Antibody Fv replacements against UniProt O74797

The binder covered a patch of strands and adjoining loops on the target, the protein with UniProt accession O74797, where hydrophobic side chains lay among acidic and basic ones. All structures and binding effects described here were model predictions, not experimental findings.

Target sequence: MGKFALNLNAELTGVKNLAPKDEESFYYAFKVQCSGCREIHDNAIEISRSETHSIPGSKGEANLIWTCKNCRKTCSFVIEGPFSPYNDSQETKKVLVLECRGCELVEFIPQGEWIANGAESNTLFDEIVLEDDWYDYDENASSEVSITNLEWSISKA

Starting Fv: VH: QLQLQESGPGLVKPSETLTLTCTVSGGSISSSSYYWVWIRQPPGKGLEWIGSIYYSGRTYYNPSLKSRVTVSVDTSKNQFSLKLNSVAATDTALYYCARHVGYQWTGESYFDYWGQGTLVTVSS VL: QSALTQPASVSGSPGQSITISCTGTSSDVGRYNYVSWYQQHPGKAPELMIYDVSNRPSGVSDRFSGSKSGNTASLTISGLQAEDEADYYCSSYAGSYTWVFGGGTKLTVL

Structure prediction before any mutation:
């Protein structure tokens, strides 16, 4: 049906290159709305680049084939292109694009583990959790680091 | 009627590999609607999900066991299997295979058919 | 370690109602409405009683009901009968195609 962009605005202190820890196997969680019956489903769906499914009645493939529990319409989701590492502290930037057919993305849930580097030190932080503000210490830079004030948004691309 | 049956050794020595097979009859293992699952129950204790396999060959594992577990499928025999490496006494349990209804995980989610279970004892 | 906490045992008299709790986290029970309950009689495989928090499969008595609030799911059995004496397990989706079970609750009918 259409392309959606996932956007991020966050305050980065002392870190750069914020991205999913293992993008190939990462599960992006979204709440969705069926385009057919307009039901907003209470369970988030999870889309991963590592999942490949044949689209019914098509030669194409998708990362998720999902069936609306209310009206039984079949939906498909494709991750297009790589996640773009986030670097522009306090600016809203597009970080991921998905093509969705049959339903719309309405909310992103930042579950899972994220990765970043110390801005000057390149210290690796590979167990970042973003469901709330994140704080740590960069031993190589002798300074505190953080990722705060996260605002995720979804727009039509 | 769909049936699941576990098979394998009842006794395994410590540090060795446990191998179990689940034979599915009355239905096809090659289905986009289901996950094929291993679950265990230590004596007098609760259930523990071990891992699952999907029609694409994709596997999913309990993080606490992931380093030691392999689940595989043989569609030509309508079977799926569990390997658990480096077993210890704490791996003594009743092992079940089961079917999980999880069509695109967004529909319904439950374990609807279970095997009868096979007891595996880890002892010298 | 069990990801979901259940009481080790509960008891009730015939005709009474009892409730078994299942407490998880904001990453499983609190996040998803994929909670199911299983009854296990001695020597038998578990049997599905409730799925998706509150749905009964065909053939399960309407004396069994399920609910959820926050990070805690509950199984309620009304009109308690002797055959309800069994072990009860909850299960929850835990994200990324993983599942967790509770430690189980032994129900005794007095």

HC and LC mark the binder's heavy and light chains, each numbered sequentially and not by an antibody scheme; residues without a chain label belong to the target. At the start, CDR-H2 met Y27, S50, E51 and H53, and CDR-H3 rested on L64. CDR-L1 and CDR-L3 converged on E46, while CDR-L2 reached K69.

Round 1. The replacements were HC W to Y at position 105, LC N to D at position 55 and LC S to R at position 96. Only LC S96 had held steady contacts, with Y27 and E46. The target was predicted to find this variant a tighter partner, and it became the parent sequence. HC Y105 lay against I65 with a backbone hydrogen bond to T67, LC D55 paired with K69, and LC R96 kept the serine's contacts. No single replacement could be credited.

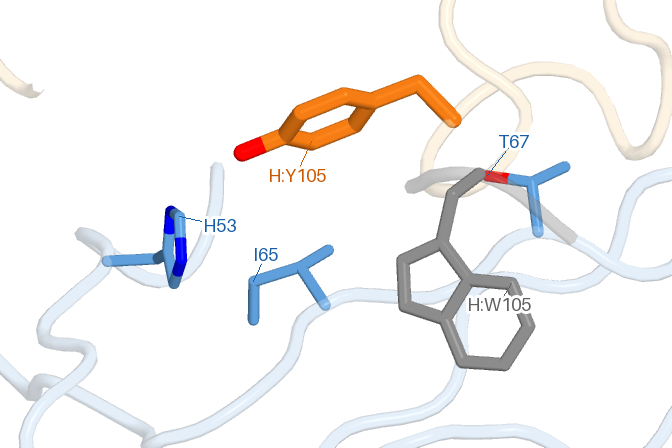
HC W to Y at position 105 near target H53, I65 and T67, with the old binder laid onto the new pose (old side chain gray, new orange, target blue). These views use one predicted model apiece and draw its polar contacts as dashes; the text goes by what most predictions agree on, which may be fewer bonds.

Round 2. This round combined HC Q to I at position 104, HC T to S at position 106 and LC R to D at position 31. HC Q104 had rested on L64, HC T106 had grazed T67 and K69, and LC R31 had bonded to Q111 and E131. Introduced into the parent sequence, the set produced a predicted loss in binding and was dropped. CDR-H3 gained backbone hydrogen bonds with W66 and R72, but LC D31 faced E131 with a like charge. Trading a salt bridge for repulsion probably outweighed the gains.

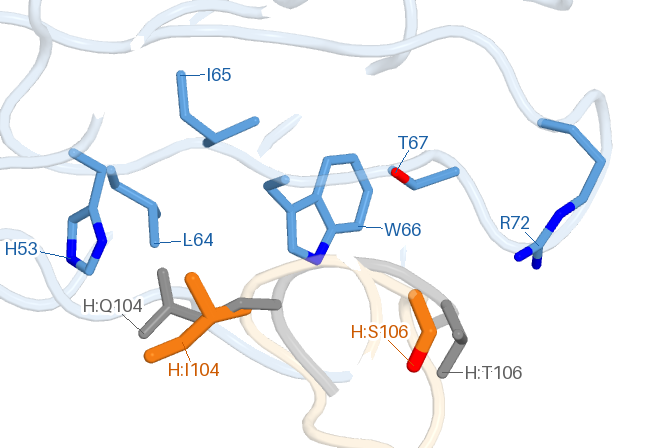
HC Q to I at position 104 and T to S at position 106, near target L64, W66 and R72.

Round 3. CDR-H3 received HC T to E at position 106 and E to D at position 108. The threonine had brushed T67 and K69, and the glutamate had leaned on K69. With both present, modelled binding appeared essentially unaffected, so the parent sequence stood. HC E106 formed a salt bridge with R72, as did HC D108 with K69, but lost CDR-L1 contacts may have offset them.

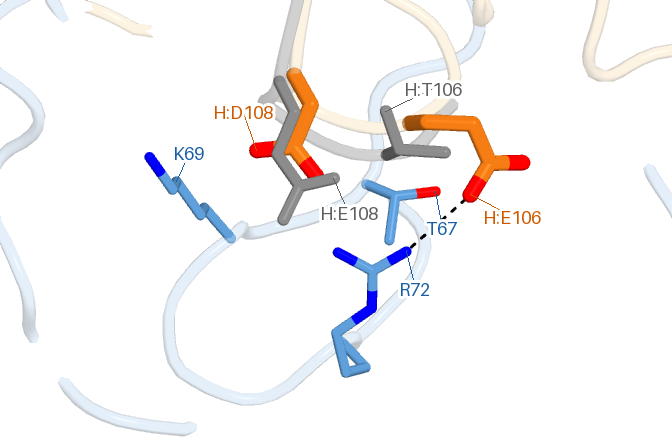
HC T to E at position 106 and E to D at position 108, near target K69 and R72.

Round 4. HC Y to R at position 60 accompanied LC R to L at position 31, Y to K at position 32 and D to W at position 52. The old residues had bonded, respectively, to E51, to Q111 and E131, to E46 and Q111, and to K69. The variant was expected to bind far worse and was discarded. It could not be placed reliably on the target, plausibly because so many polar anchors went at once.

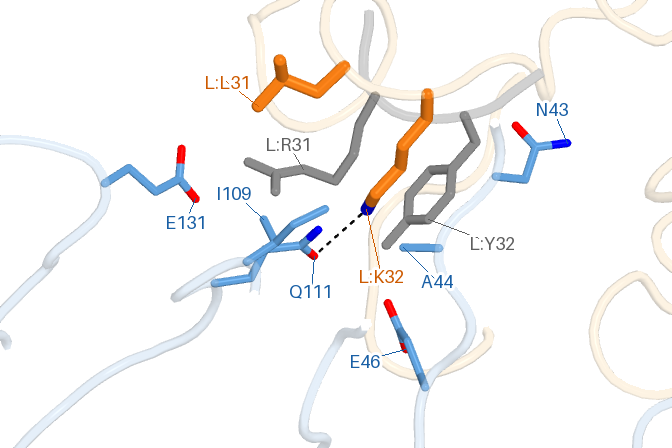
LC Y to K at position 32 and R to L at position 31, with target E46, Q111 and E131.

Round 5. HC Y to W at position 105 and E to D at position 108 joined LC D to N at position 55 and R to K at position 56. HC Y105 had contacted I65 and T67, HC E108 and LC D55 had met K69, and LC R56 had no steady partner. The computed verdict was slightly beneficial, and the set was kept. HC W105 added packing against H53, and the K69 salt bridge passed from LC position 55 to HC D108. Either could have helped.

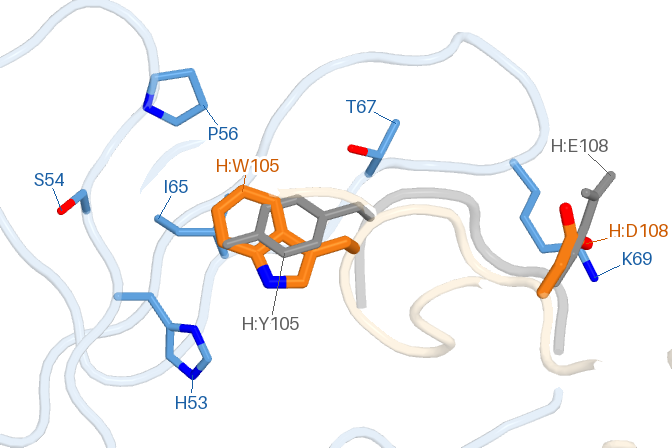
HC Y to W at position 105 and E to D at position 108, near target H53, I65 and K69.

Round 6. HC R to K at position 99, LC S to K at position 27 and LC K to R at position 56 altered residues without steady target contacts. The complex was predicted to form less readily, and the set was dropped. The new residues also stayed off the target, while LC R31 lost its hydrogen bond to Q111 and HC Y103 gained bonding to E46. These mixed shifts did not explain the loss.

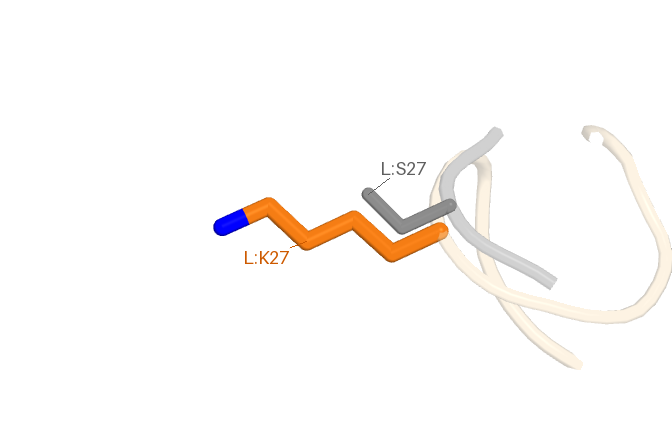
LC S to K at position 27, with no target residue close enough to draw.

Round 7. HC G to D at position 107 and D to E at position 108 came with LC Y to E at position 32 and D to A at position 52. HC G107 had skimmed T67 and K69, both aspartates had paired with K69, and LC Y32 had hydrogen-bonded to E46 and Q111. The target was predicted to find this a far looser partner, and the parent sequence stayed. No dependable pose emerged. Placing an acid near E46 and removing LC D52 from K69 were plausible causes.

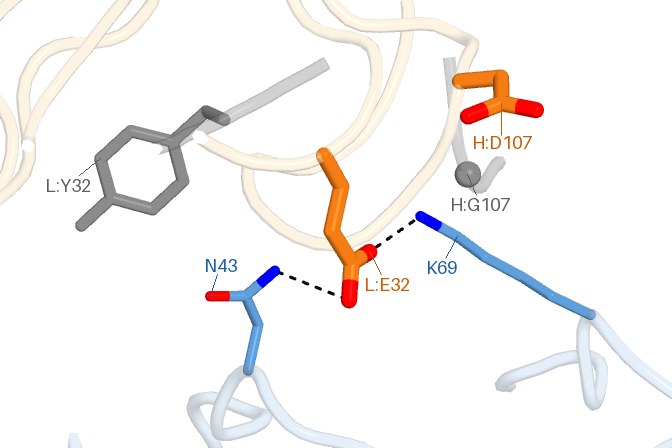
LC Y to E at position 32 and HC G to D at position 107, with target N43 and K69 and the old binder overlaid.

Round 8. The replacements were HC R to Q at position 58, where the arginine had paired with E51, and HC Q to W at position 104, where the glutamine had rested on L64. Together they produced a large predicted loss in binding and were rejected. The pose was uncertain; the missing positive charge, crowding by tryptophan, or both may have been responsible.

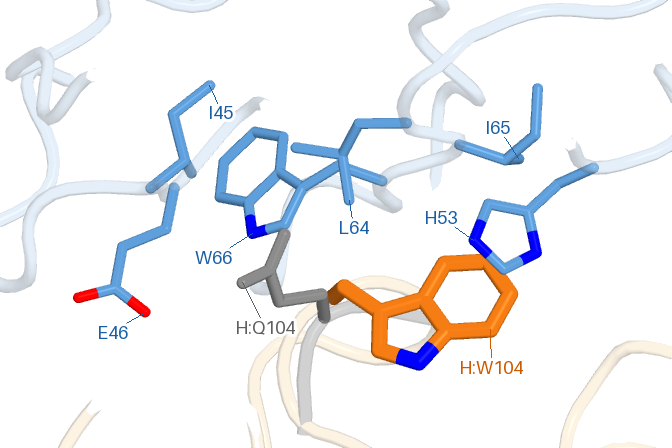
HC Q to W at position 104, with target I45, L64 and W66.

Round 9. HC Y to W at position 103, W to F at position 105 and S to T at position 109 joined LC S to K at position 27. HC Y103 had grazed E46, HC W105 had contacted H53, I65 and T67, and the others had no steady partner. In their presence, modelled binding appeared enhanced, giving a new parent sequence. HC W103 packed against W66 and bonded backbone to backbone with T67, whereas HC F105 only brushed T67. The larger ring at HC position 103 probably suited this hydrophobic strand, though it was not tested alone.

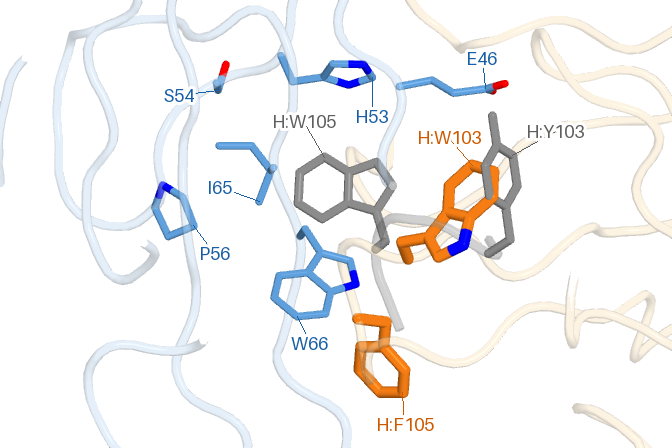
HC Y to W at position 103 and W to F at position 105, near target E46, I65 and W66.

Round 10. CDR-H3 received HC H to Y at position 100, T to P at position 106 and T to S at position 109. Only HC T106 had engaged the target, through a backbone hydrogen bond to R72. The variant was expected to bind far worse and was discarded. HC P106 lay against W66 without that bond, and HC W103 lost its backbone pairing with T67. Proline, being rigid and lacking an amide hydrogen, likely distorted the loop.

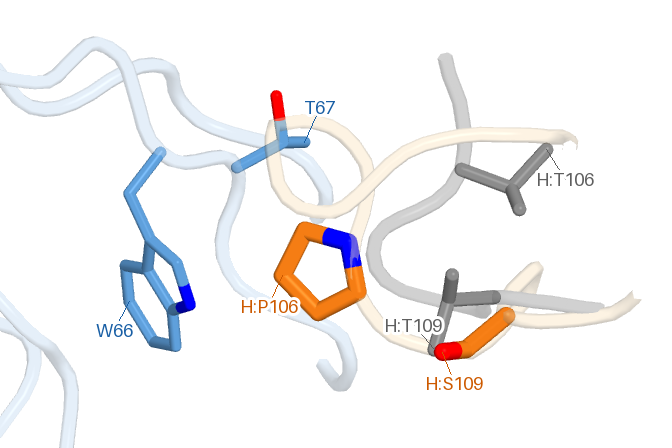
HC T to P at position 106 and T to S at position 109, with target W66 and T67 and the old binder overlaid.

Round 11. HC H to Y at position 100 and T to S at position 109, both off the target, were retried with HC D to E at position 108, where the aspartate had by now only skimmed K69 and R72. The computed verdict was inconsequential, and the parent sequence stood. HC E108 grazed K69, and HC W103 traded its T67 bond for packing against I45 and E46. This pointed to proline as the previous round's liability.

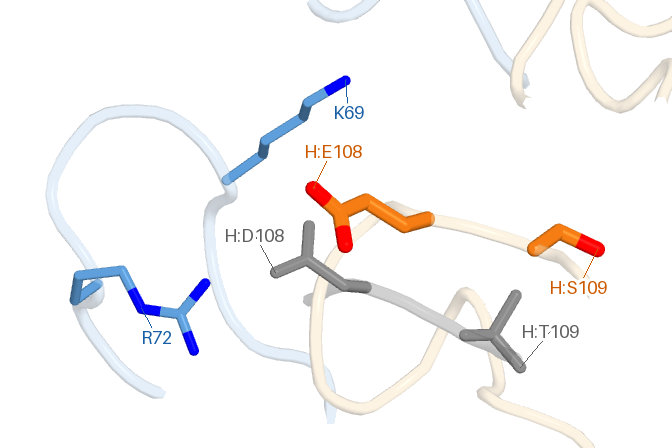
HC D to E at position 108 and T to S at position 109, near target K69 and R72.

Round 12. HC Y to S at position 55 and F to S at position 105 accompanied LC Y to K at position 32. The HC rings had lightly touched S54 and T67, respectively, and LC Y32 had hydrogen-bonded to E46. The complex was predicted to form far less readily, and the set was dropped. No reliable pose was found. Every variant lacking LC Y32 had fared similarly, suggesting that neither charge could stand in for the tyrosine, although each carried other replacements.

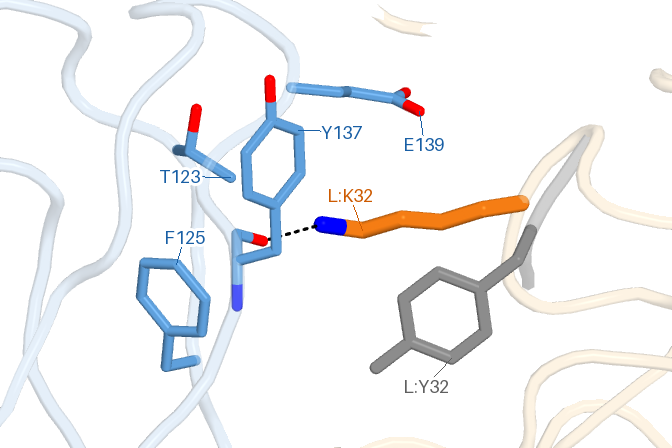
LC Y to K at position 32, with target F125, Y137 and E139 and the old binder overlaid.

Round 13. HC H to Y at position 100, V to I at position 101 and T to S at position 109 joined LC N to E at position 55. None of the old residues had steady contacts. The target was predicted to find this a slightly tighter partner, and it became the parent sequence. The new residues stayed off the target, but HC W103 settled against I45 and E46 while HC Q104 took over backbone pairing with T67. The benefit may have come through loop shape.

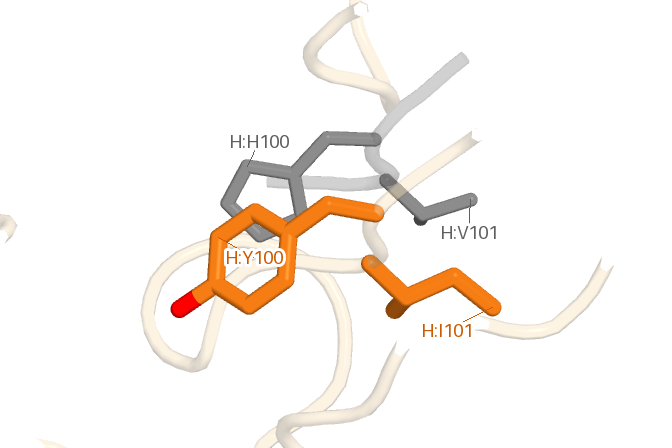
HC H to Y at position 100 and V to I at position 101, with no target residue in drawing range.

Round 14. The LC received K to R at position 27, Y to N at position 34 and G to R at position 95. LC K27 had no steady partner, LC Y34 had rested on N43, and LC G95 had grazed E46. Introduced together, they produced a large predicted loss in binding and were rejected. The pose was unreliable; lost aromatic packing, or an arginine crowded into a glycine's space, could have accounted for the loss.

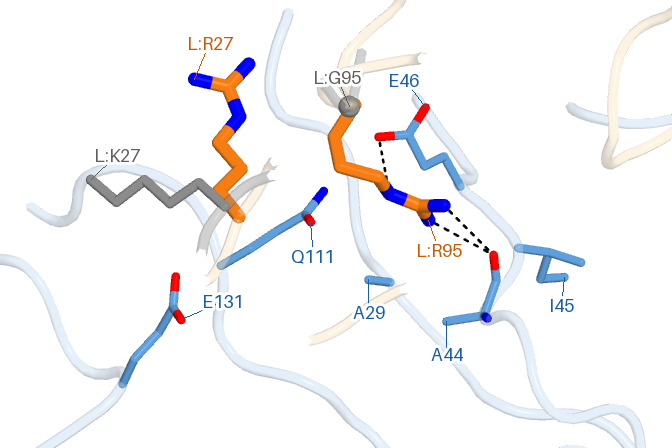
LC G to R at position 95 and K to R at position 27, with target I45, E46 and Q111.

Round 15. LC A to T at position 94 changed a CDR-L3 residue without steady contacts. In its presence, modelled binding appeared about the same, and it was not kept. The threonine also stayed off the target. LC R31 lost its hydrogen bond to Q111, apparently at little cost.

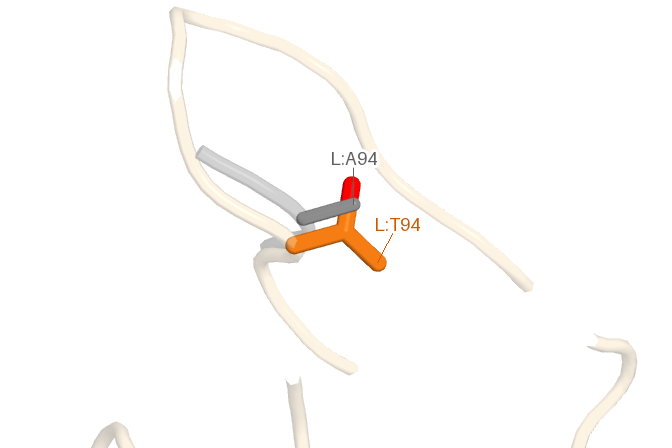
LC A to T at position 94, with no target residue near enough to show.

Round 16. HC Y to H at position 55 came with LC E to N at position 55 and T to N at position 98. None of the old residues had steadily touched the target in this parent sequence. The computed verdict was slightly beneficial, and the set was kept. Only LC N55 reached the target, brushing K69, so the contacts left the gain unexplained.

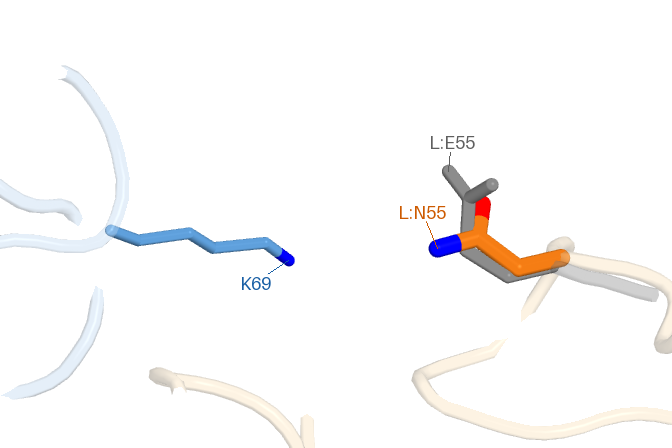
LC E to N at position 55, near target K69.

The round 16 design was the best overall, with a confidently modelled interface and far better predicted binding than the start. It carried forward HC H55, Y100, I101, W103, F105 and D108, and LC K27, K56, R96 and N98.

Final Fv: VH: QLQLQESGPGLVKPSETLTLTCTVSGGSISSSSYYWVWIRQPPGKGLEWIGSIYHSGRTYYNPSLKSRVTVSVDTSKNQFSLKLNSVAATDTALYYCARYIGWQFTGDSYFDYWGQGTLVTVSS VL: QSALTQPASVSGSPGQSITISCTGTSKDVGRYNYVSWYQQHPGKAPELMIYDVSNKPSGVSDRFSGSKSGNTASLTISGLQAEDEADYYCSSYAGRYNWVFGGGTKLTVL

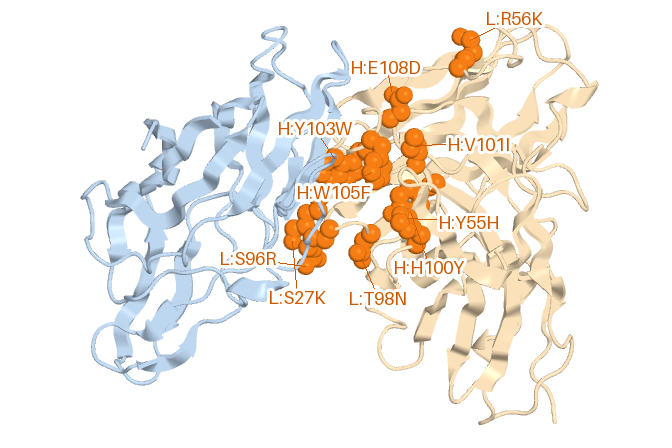
The whole final complex, target pale blue and binder pale orange, with side chains that differ from the start as orange spheres.

The predictions favored a CDR-H3 that combined hydrophobic packing with backbone bonding: a large aromatic at HC position 103 against I45, E46, L64 and W66, HC Q104 paired with T67, and HC F105 and T106 making backbone hydrogen bonds to R72. Around it they favored complementary charges, with HC R58 at E51, LC R31 at E131, and LC D52 and HC D108 at K69, where HC E108 also seemed tolerated. Tyrosines carried much of the rest: LC Y32 and Y93 at E46, LC Y34 at N43, LC Y97 at Y27 and HC Y60 at E51. Judging from combined replacements, the predictions argued against a charged residue at LC position 32, an acid at LC position 31, proline at HC position 106 and removal of the original salt bridges, and possibly against very bulky side chains at HC position 104 or LC position 95.